# Varying a minibinder against phosphohistidine phosphatase

The target is a phosphohistidine phosphatase, an enzyme that removes phosphate from histidine side chains.

Target sequence: MKKIYLIRHAKSSWKDETIDDFERPLNSRGKRDVAFMGKRLKLFDVKPDIIYTSPAKRAEKTAKELVKEMDYDKKKIKSIDSLFESSYEQYMELIHATDDQYTEIFIIAHNPTITEVGERLSGAILSNIPTCAIVCISFDVESFKEITEESGHILFFDYPKKHLKD

Starting binder, 85 residues: HLTDEELGKLFNNEEVVKLLADIIETVFSKMRDLANKDGSYKARYLYAKRVEEAEDLIGYIVDKFELSKELEGYFDDVMLAVQVQ

Predicted starting complex, target first:
Amino acid sequence: MKKIYLIRHAKSSWKDETIDDFERPLNSRGKRDVAFMGKRLKLFDVKPDIIYTSPAKRAEKTAKELVKEMDYDKKKIKSIDSLFESSYEQYMELIHATDDQYTEIFIIAHNPTITEVGERLSGAILSNIPTCAIVCISFDVESFKEITEESGHILFFDYPKKHLKD
Amino acid sequence: HLTDEELGKLFNNEEVVKLLADIIETVFSKMRDLANKDGSYKARYLYAKRVEEAEDLIGYIVDKFELSKELEGYFDDVMLAVQVQ
């Protein structure tokens, strides 16, 4: 059995109009949301074997803050250039190249492609993955290379607003 | 063309924000239904792209005009409704 956690980066700031998109940081809401979701991952004893992240600042910061809240080894974070401005095919290359000794992996990246990947791998309709959401997809396979379209099913779809009170 | 001051007055008006949120929800719900009826991955990908573009625009407005958490909340509620339905 293999599990892939698709995680859209937390909410980013538009306060600095002069910076490049690649360098846009998380806003205060995004930092709060990632702390909350990290605590939920820790509560459920989620332990990824590796964490893939887009190199964009907002995605890397999301990864670092999740790891911090989970009390997890930040050395397991791997920055993957192809996850920025990515395609379904580039996600599949990454998944298929993943070491089969791993069982559970995180992918932290961007819409719209991360939603497309979630829908194509599970066959479910997600419409859109919100910021800082986690989609866990389970695959009844022995190798990541066996993962293909509609070969998985969603175990859960979790996001900050689902649990927060104003 | 509206000035930043004029836009700030509009976006810091609760009734304006509520109306805009209602319009966004109505339009995006129709776009989602059409994308889901089409059913192709391309149509659904484009819907997710339109939602992201709306989120970016709303984020810019909230930050540029320093909207309160209450006013931002109306936008948050509609964006959640069009994303997870």

The site on the target combines exposed rings (Trp14, Pro112, Pro130, Tyr159), polar residues (Asn111, Ser127, Asn128), acidic Glu116 and Glu119, and basic Arg8 and Arg29. The binder meets it mainly with helices 3 and 4.

All structures and binding effects described here are computed, not measured. Each mutant is compared with the reference, the best design so far, which is initially the starting binder.

## A48Q and E72Q

Binder Ala48, in helix 3, rests against target Pro112 and Thr115, while Glu72, in helix 4, forms a salt bridge with target Arg29. With glutamine at both positions, predicted affinity decreases.

Gln48 adds hydrogen bonds to target Glu116, Glu119 and Asn128, but Gln72 has no lasting partner. The lost charge pair may outweigh these gains, although neither replacement is tested alone.

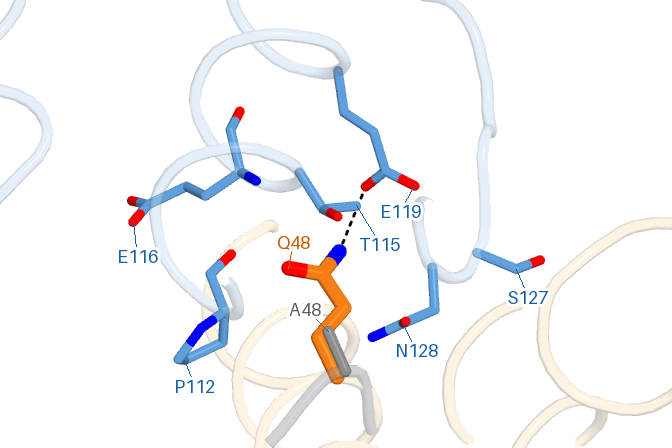
A48Q near target Pro112, Thr115, Glu116 and Glu119, with the old side chain gray, the new one orange and target residues blue. Only one of the repeated predictions is pictured each time, with dashes for its possible hydrogen bonds; the text follows the consensus of the predictions, so the two can differ.

## A48S and K49E

Binder Ala48 and its neighbor Lys49 both touch target Pro112. Replacing them with serine and glutamate gives a far poorer predicted binder.

The mutant cannot be placed reliably on the target, so its contacts are unknown. A hydroxyl may suit the nonpolar proline poorly, or the new negative charge may be unwelcome near the target's glutamates.

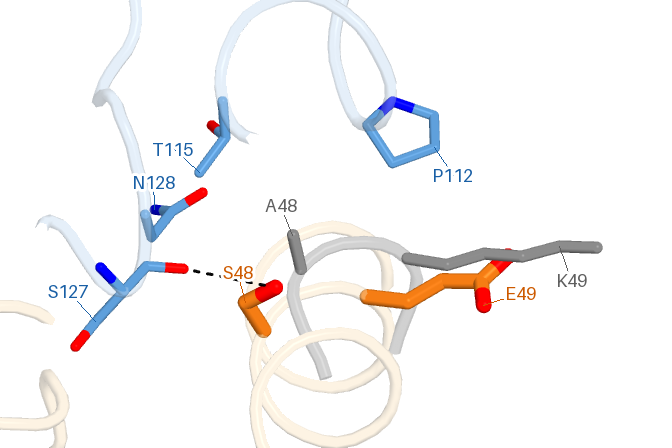
A48S and K49E, shown with target Pro112 and Thr115.

## V51Q and E52I

In helix 3, binder Val51 lies against target Asn128, and binder Glu52 against target Asn111. Predicted affinity decreases sharply when they become glutamine and isoleucine.

Gln51 hydrogen-bonds to target Asn128 and Ile52 reaches target Pro112, but binder Ala48 loses target Thr115 and binder Lys49 loses Pro112. The new side chains may disturb the fit of the preceding helical turn.

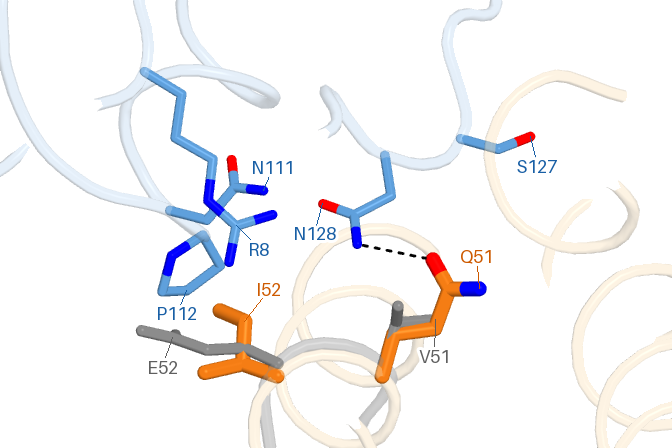
V51Q and E52I beside target Asn111, Pro112 and Asn128.

## R44Y and Y45N

Binder Arg44, in helix 3, forms a salt bridge with target Glu119, and the adjacent Tyr45 covers target Pro112 and Glu116. Changing them to tyrosine and asparagine is expected to hurt greatly.

Tyr44 touches target Ile125 instead, and Asn45 keeps only Glu116. Losing either the charge pair or the ring against the proline could be responsible.

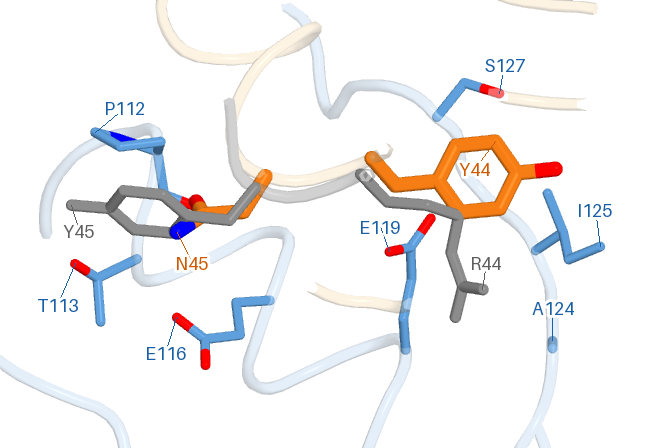
R44Y and Y45N with target Pro112, Glu116, Glu119 and Ile125.

## Q83R

Binder Gln83, in helix 4, touches target Asn128 and Pro130 and shares a backbone hydrogen bond with Asn128. The arginine mutant is a poorer predicted binder.

Both contacts persist, but the backbone bond shifts to target Ser127, and the new positive charge sits near target Arg8. Repulsion is a plausible cause.

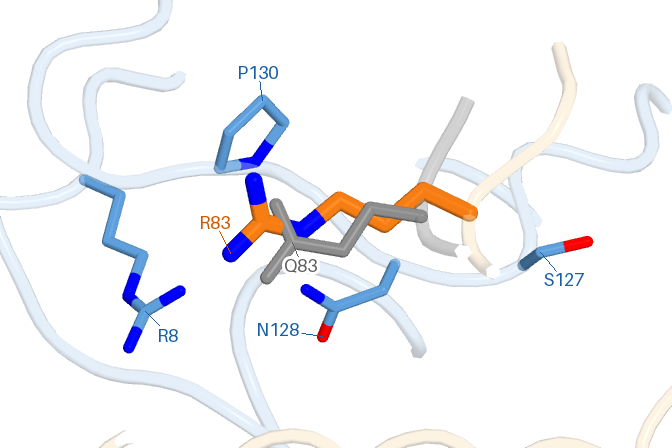
Q83R near target Arg8, Ser127, Asn128 and Pro130.

## R44E

This replacement reverses the charge of binder Arg44, the partner of target Glu119. Predicted affinity decreases.

Glu44 still touches Glu119, but two negative groups now face each other, which probably turns attraction into repulsion.

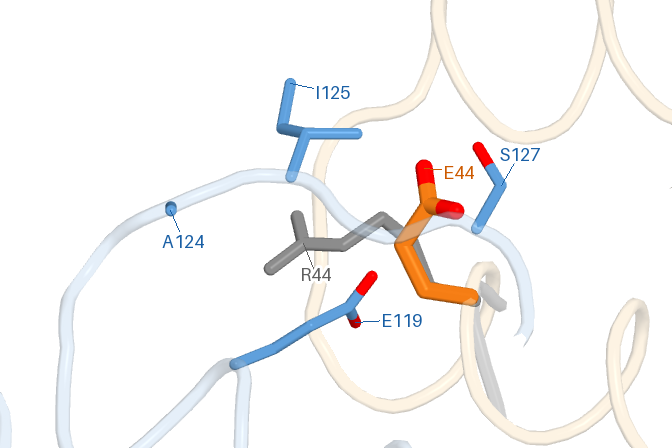
R44E beside target Glu119.

## Y45M

Methionine replaces binder Tyr45, which lies over target Pro112 and Glu116. The result is a large decrease in predicted affinity.

Met45 keeps both contacts and adds target Thr113, yet neighboring interactions disappear, including the hydrogen bond from binder Tyr41 to target Glu150. A broad, rigid ring may seat the helix in a way that a flexible chain cannot.

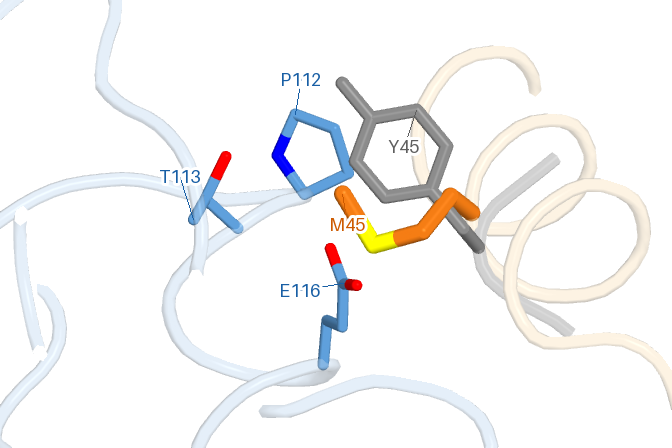
Y45M with target Pro112, Thr113 and Glu116.

## Y60F and L80M

Binder Tyr60, in helix 3, touches target Trp14 and Glu17, while Leu80, in helix 4, meets target Tyr159 and Lys161. With phenylalanine and methionine there, predicted affinity is about the same, and the reference stays.

These contacts survive, and Met80 also reaches target Pro130. The tyrosine hydroxyl seems dispensable, and position 80 appears to accept another hydrophobic chain.

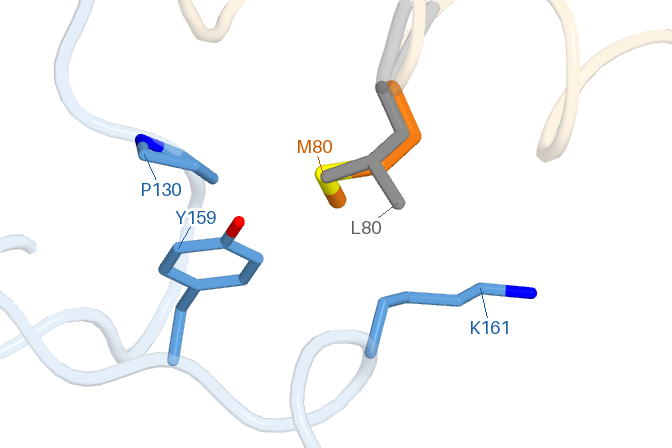
L80M near target Pro130, Tyr159 and Lys161.

## R44K

Lysine replaces binder Arg44 opposite its salt-bridge partner, target Glu119. The change is expected to make little difference and is not kept.

Lys44 only grazes Glu119, which binder Tyr41 now touches. Taken with R44E, this suggests that positive charge here matters more than a particular salt bridge.

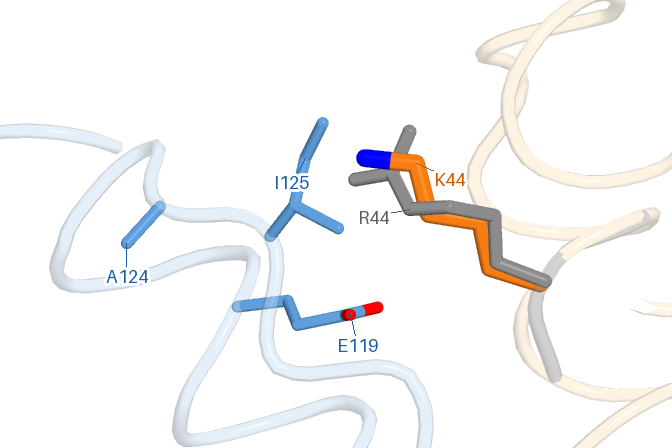
R44K with target Glu119, Ala124 and Ile125.

## Y47T and V78A

Binder Tyr47, in helix 3, leans on target Ser127, while Val78, in helix 4, has no regular target contact. Threonine and alanine at these positions give a better predicted binder, which becomes the reference.

Neither new residue steadily touches the target. Binder Asn36 gains a hydrogen bond to Ser127, and binder Ala48 trades its contacts with target Pro112 and Thr115 for a backbone hydrogen bond to target Asn128. The binder may settle differently, but neither replacement can be credited alone.

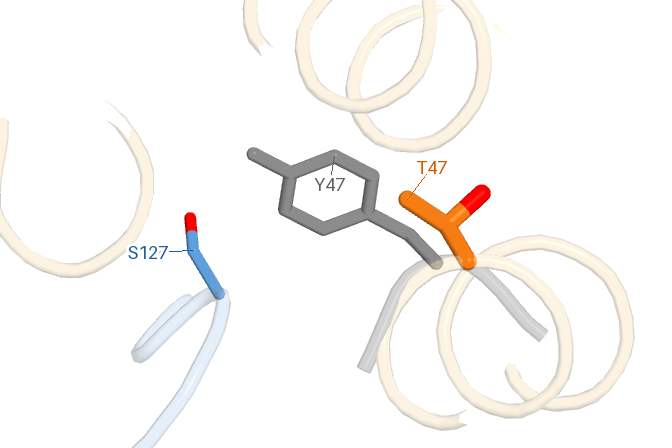
Y47T beside target Ser127.

## R44H

In the new reference, histidine replaces binder Arg44, still paired with target Glu119. This is expected to hurt binding.

His44 hydrogen-bonds to Glu119 and touches target Ile125, while binder Ala48 and Gln83 lose their hydrogen bonds to target Asn128. Histidine is mostly neutral, so the result again fits a preference for positive charge.

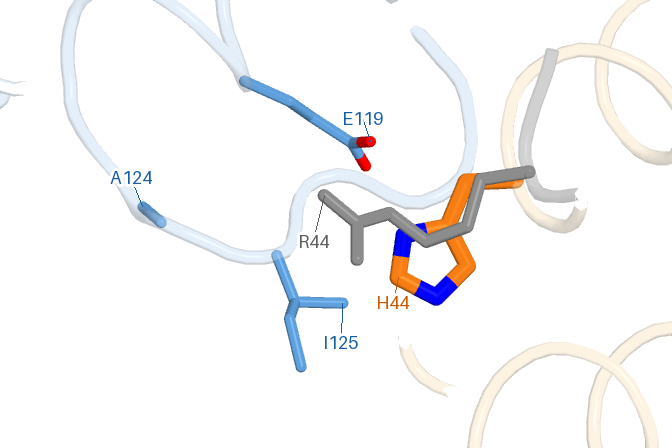
R44H near target Glu119 and Ile125.

## S29T and Q83S

Binder Ser29, in helix 2, has no steady target partner, whereas binder Gln83 hydrogen-bonds to target Asn128 and touches target Pro130. Threonine and serine leave predicted affinity essentially unchanged, and the reference stands.

Thr29 stays out of contact. Ser83 gives up Pro130 but keeps a hydrogen bond to Asn128, which suggests that a short polar residue suffices.

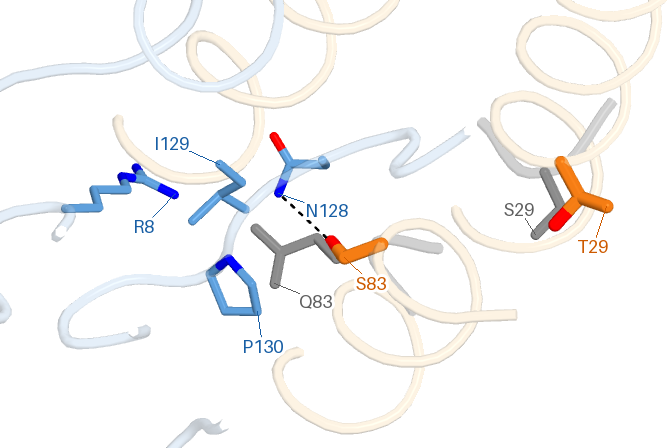
The S29T and Q83S mutant, shown with target Asn128 and Pro130.

## A54M

Methionine replaces binder Ala54, a helix 3 residue without sustained target contact. Predicted affinity increases, and the replacement is carried forward.

Met54 does not engage the target either, though binder Leu80 now reaches target Pro130. The contacts explain little here; improved packing within the binder is one possibility.

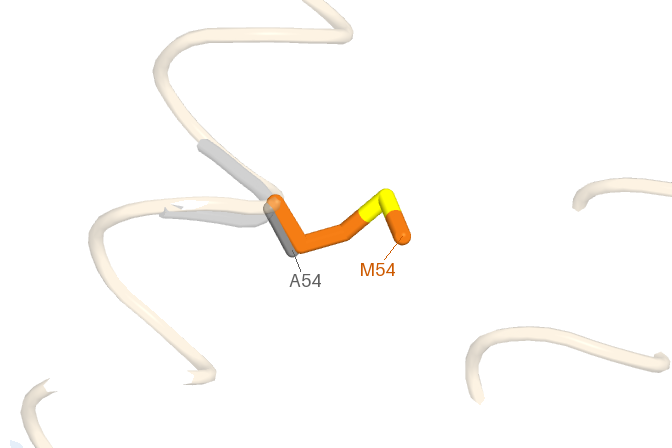
A54M, with no target residue close enough to be drawn.

## T47Y, E52T and Q83S

Binder Thr47, which lacks a steady target contact, returns to tyrosine. Binder Glu52, against target Asn111, becomes threonine, and binder Gln83, against target Asn128 and Pro130, becomes serine. Together they are expected to help, and this mutant becomes the reference.

Tyr47 regains target Ser127, Thr52 adds a hydrogen bond to Asn111, and Ser83 retains one to Asn128. Binder Arg44 also bonds to the backbone of target Ala124. Since Q83S made little difference alongside S29T, positions 47 and 52 are the likelier contributors, though neither is isolated.

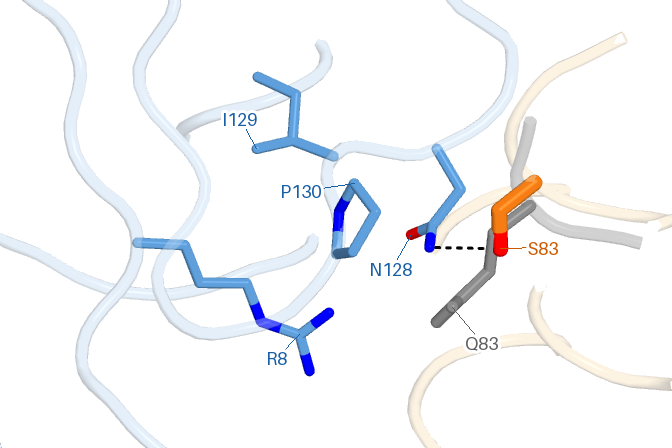
Q83S near target Arg8, Asn128 and Pro130.

## D56S

Binder Asp56, in helix 3, rests against target Trp14. With serine there, predicted affinity holds about level, so the reference is retained.

Ser56 also touches Trp14, suggesting that this contact needs no negative charge.

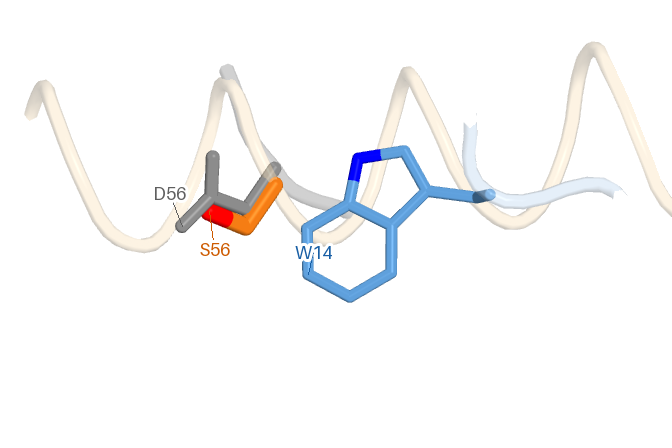
D56S beside target Trp14.

## V82S

Binder Val82, in helix 4, only brushes target Ser127. The serine mutant is a comparable predicted binder and is not adopted.

Ser82 makes no lasting target contact. Elsewhere, polar interactions are both gained and lost, and the position appears peripheral.

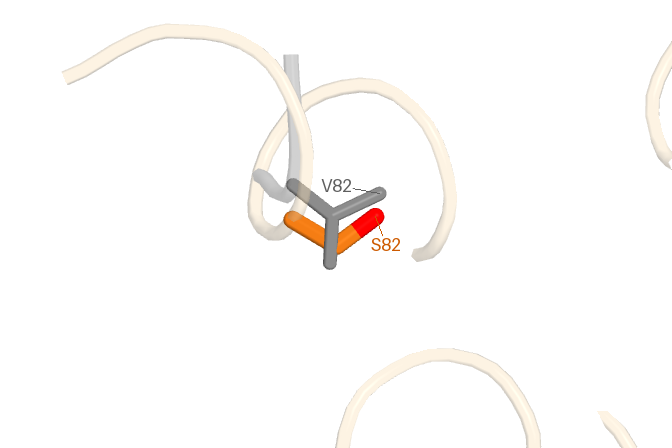
V82S, with no target residue near enough to show.

## What the target wants from a binder

The best design carries E52T, A54M, V78A and Q83S, and is a far better predicted binder than the start.

Final sequence: HLTDEELGKLFNNEEVVKLLADIIETVFSKMRDLANKDGSYKARYLYAKRVTEMEDLIGYIVDKFELSKELEGYFDDAMLAVSVQ

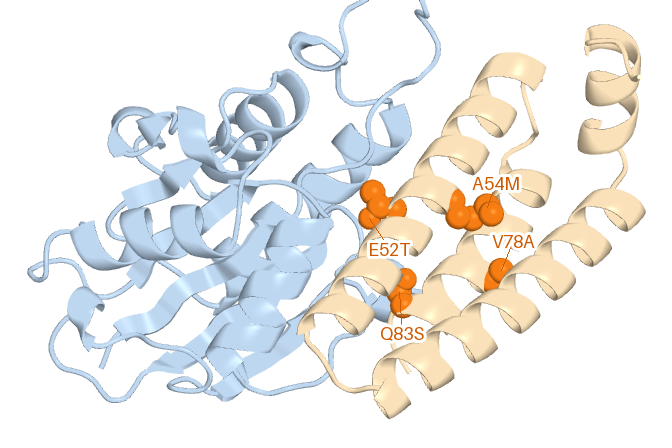
The final complex, with the target pale blue, the binder pale orange and side chains that differ from the start as orange spheres.

The predictions favor a binder anchored by helix 3, with a positive residue at 44 facing target Glu119 and tyrosine at 45 over target Pro112. On evidence from combined replacements, they also favor Tyr47, a small Ala48, Lys49, Val51, and a Thr52 that hydrogen-bonds to target Asn111. Either tyrosine or phenylalanine at 60 appears to suit target Trp14.

In helix 4, the favored design has acidic residues at 72 and 76 facing target Arg29, a hydrophobic residue at 80 against target Tyr159, and a neutral polar residue at 83 bonding to target Asn128. Binder Met54 shows that positions outside the interface can also raise predicted affinity.

The predictions argue against glutamate or histidine at 44, arginine at 83, losing the ring at 45, and the polar or charge-reversing combinations tried at 48 and 49. Extra contacts alone are no guarantee of a better predicted binder.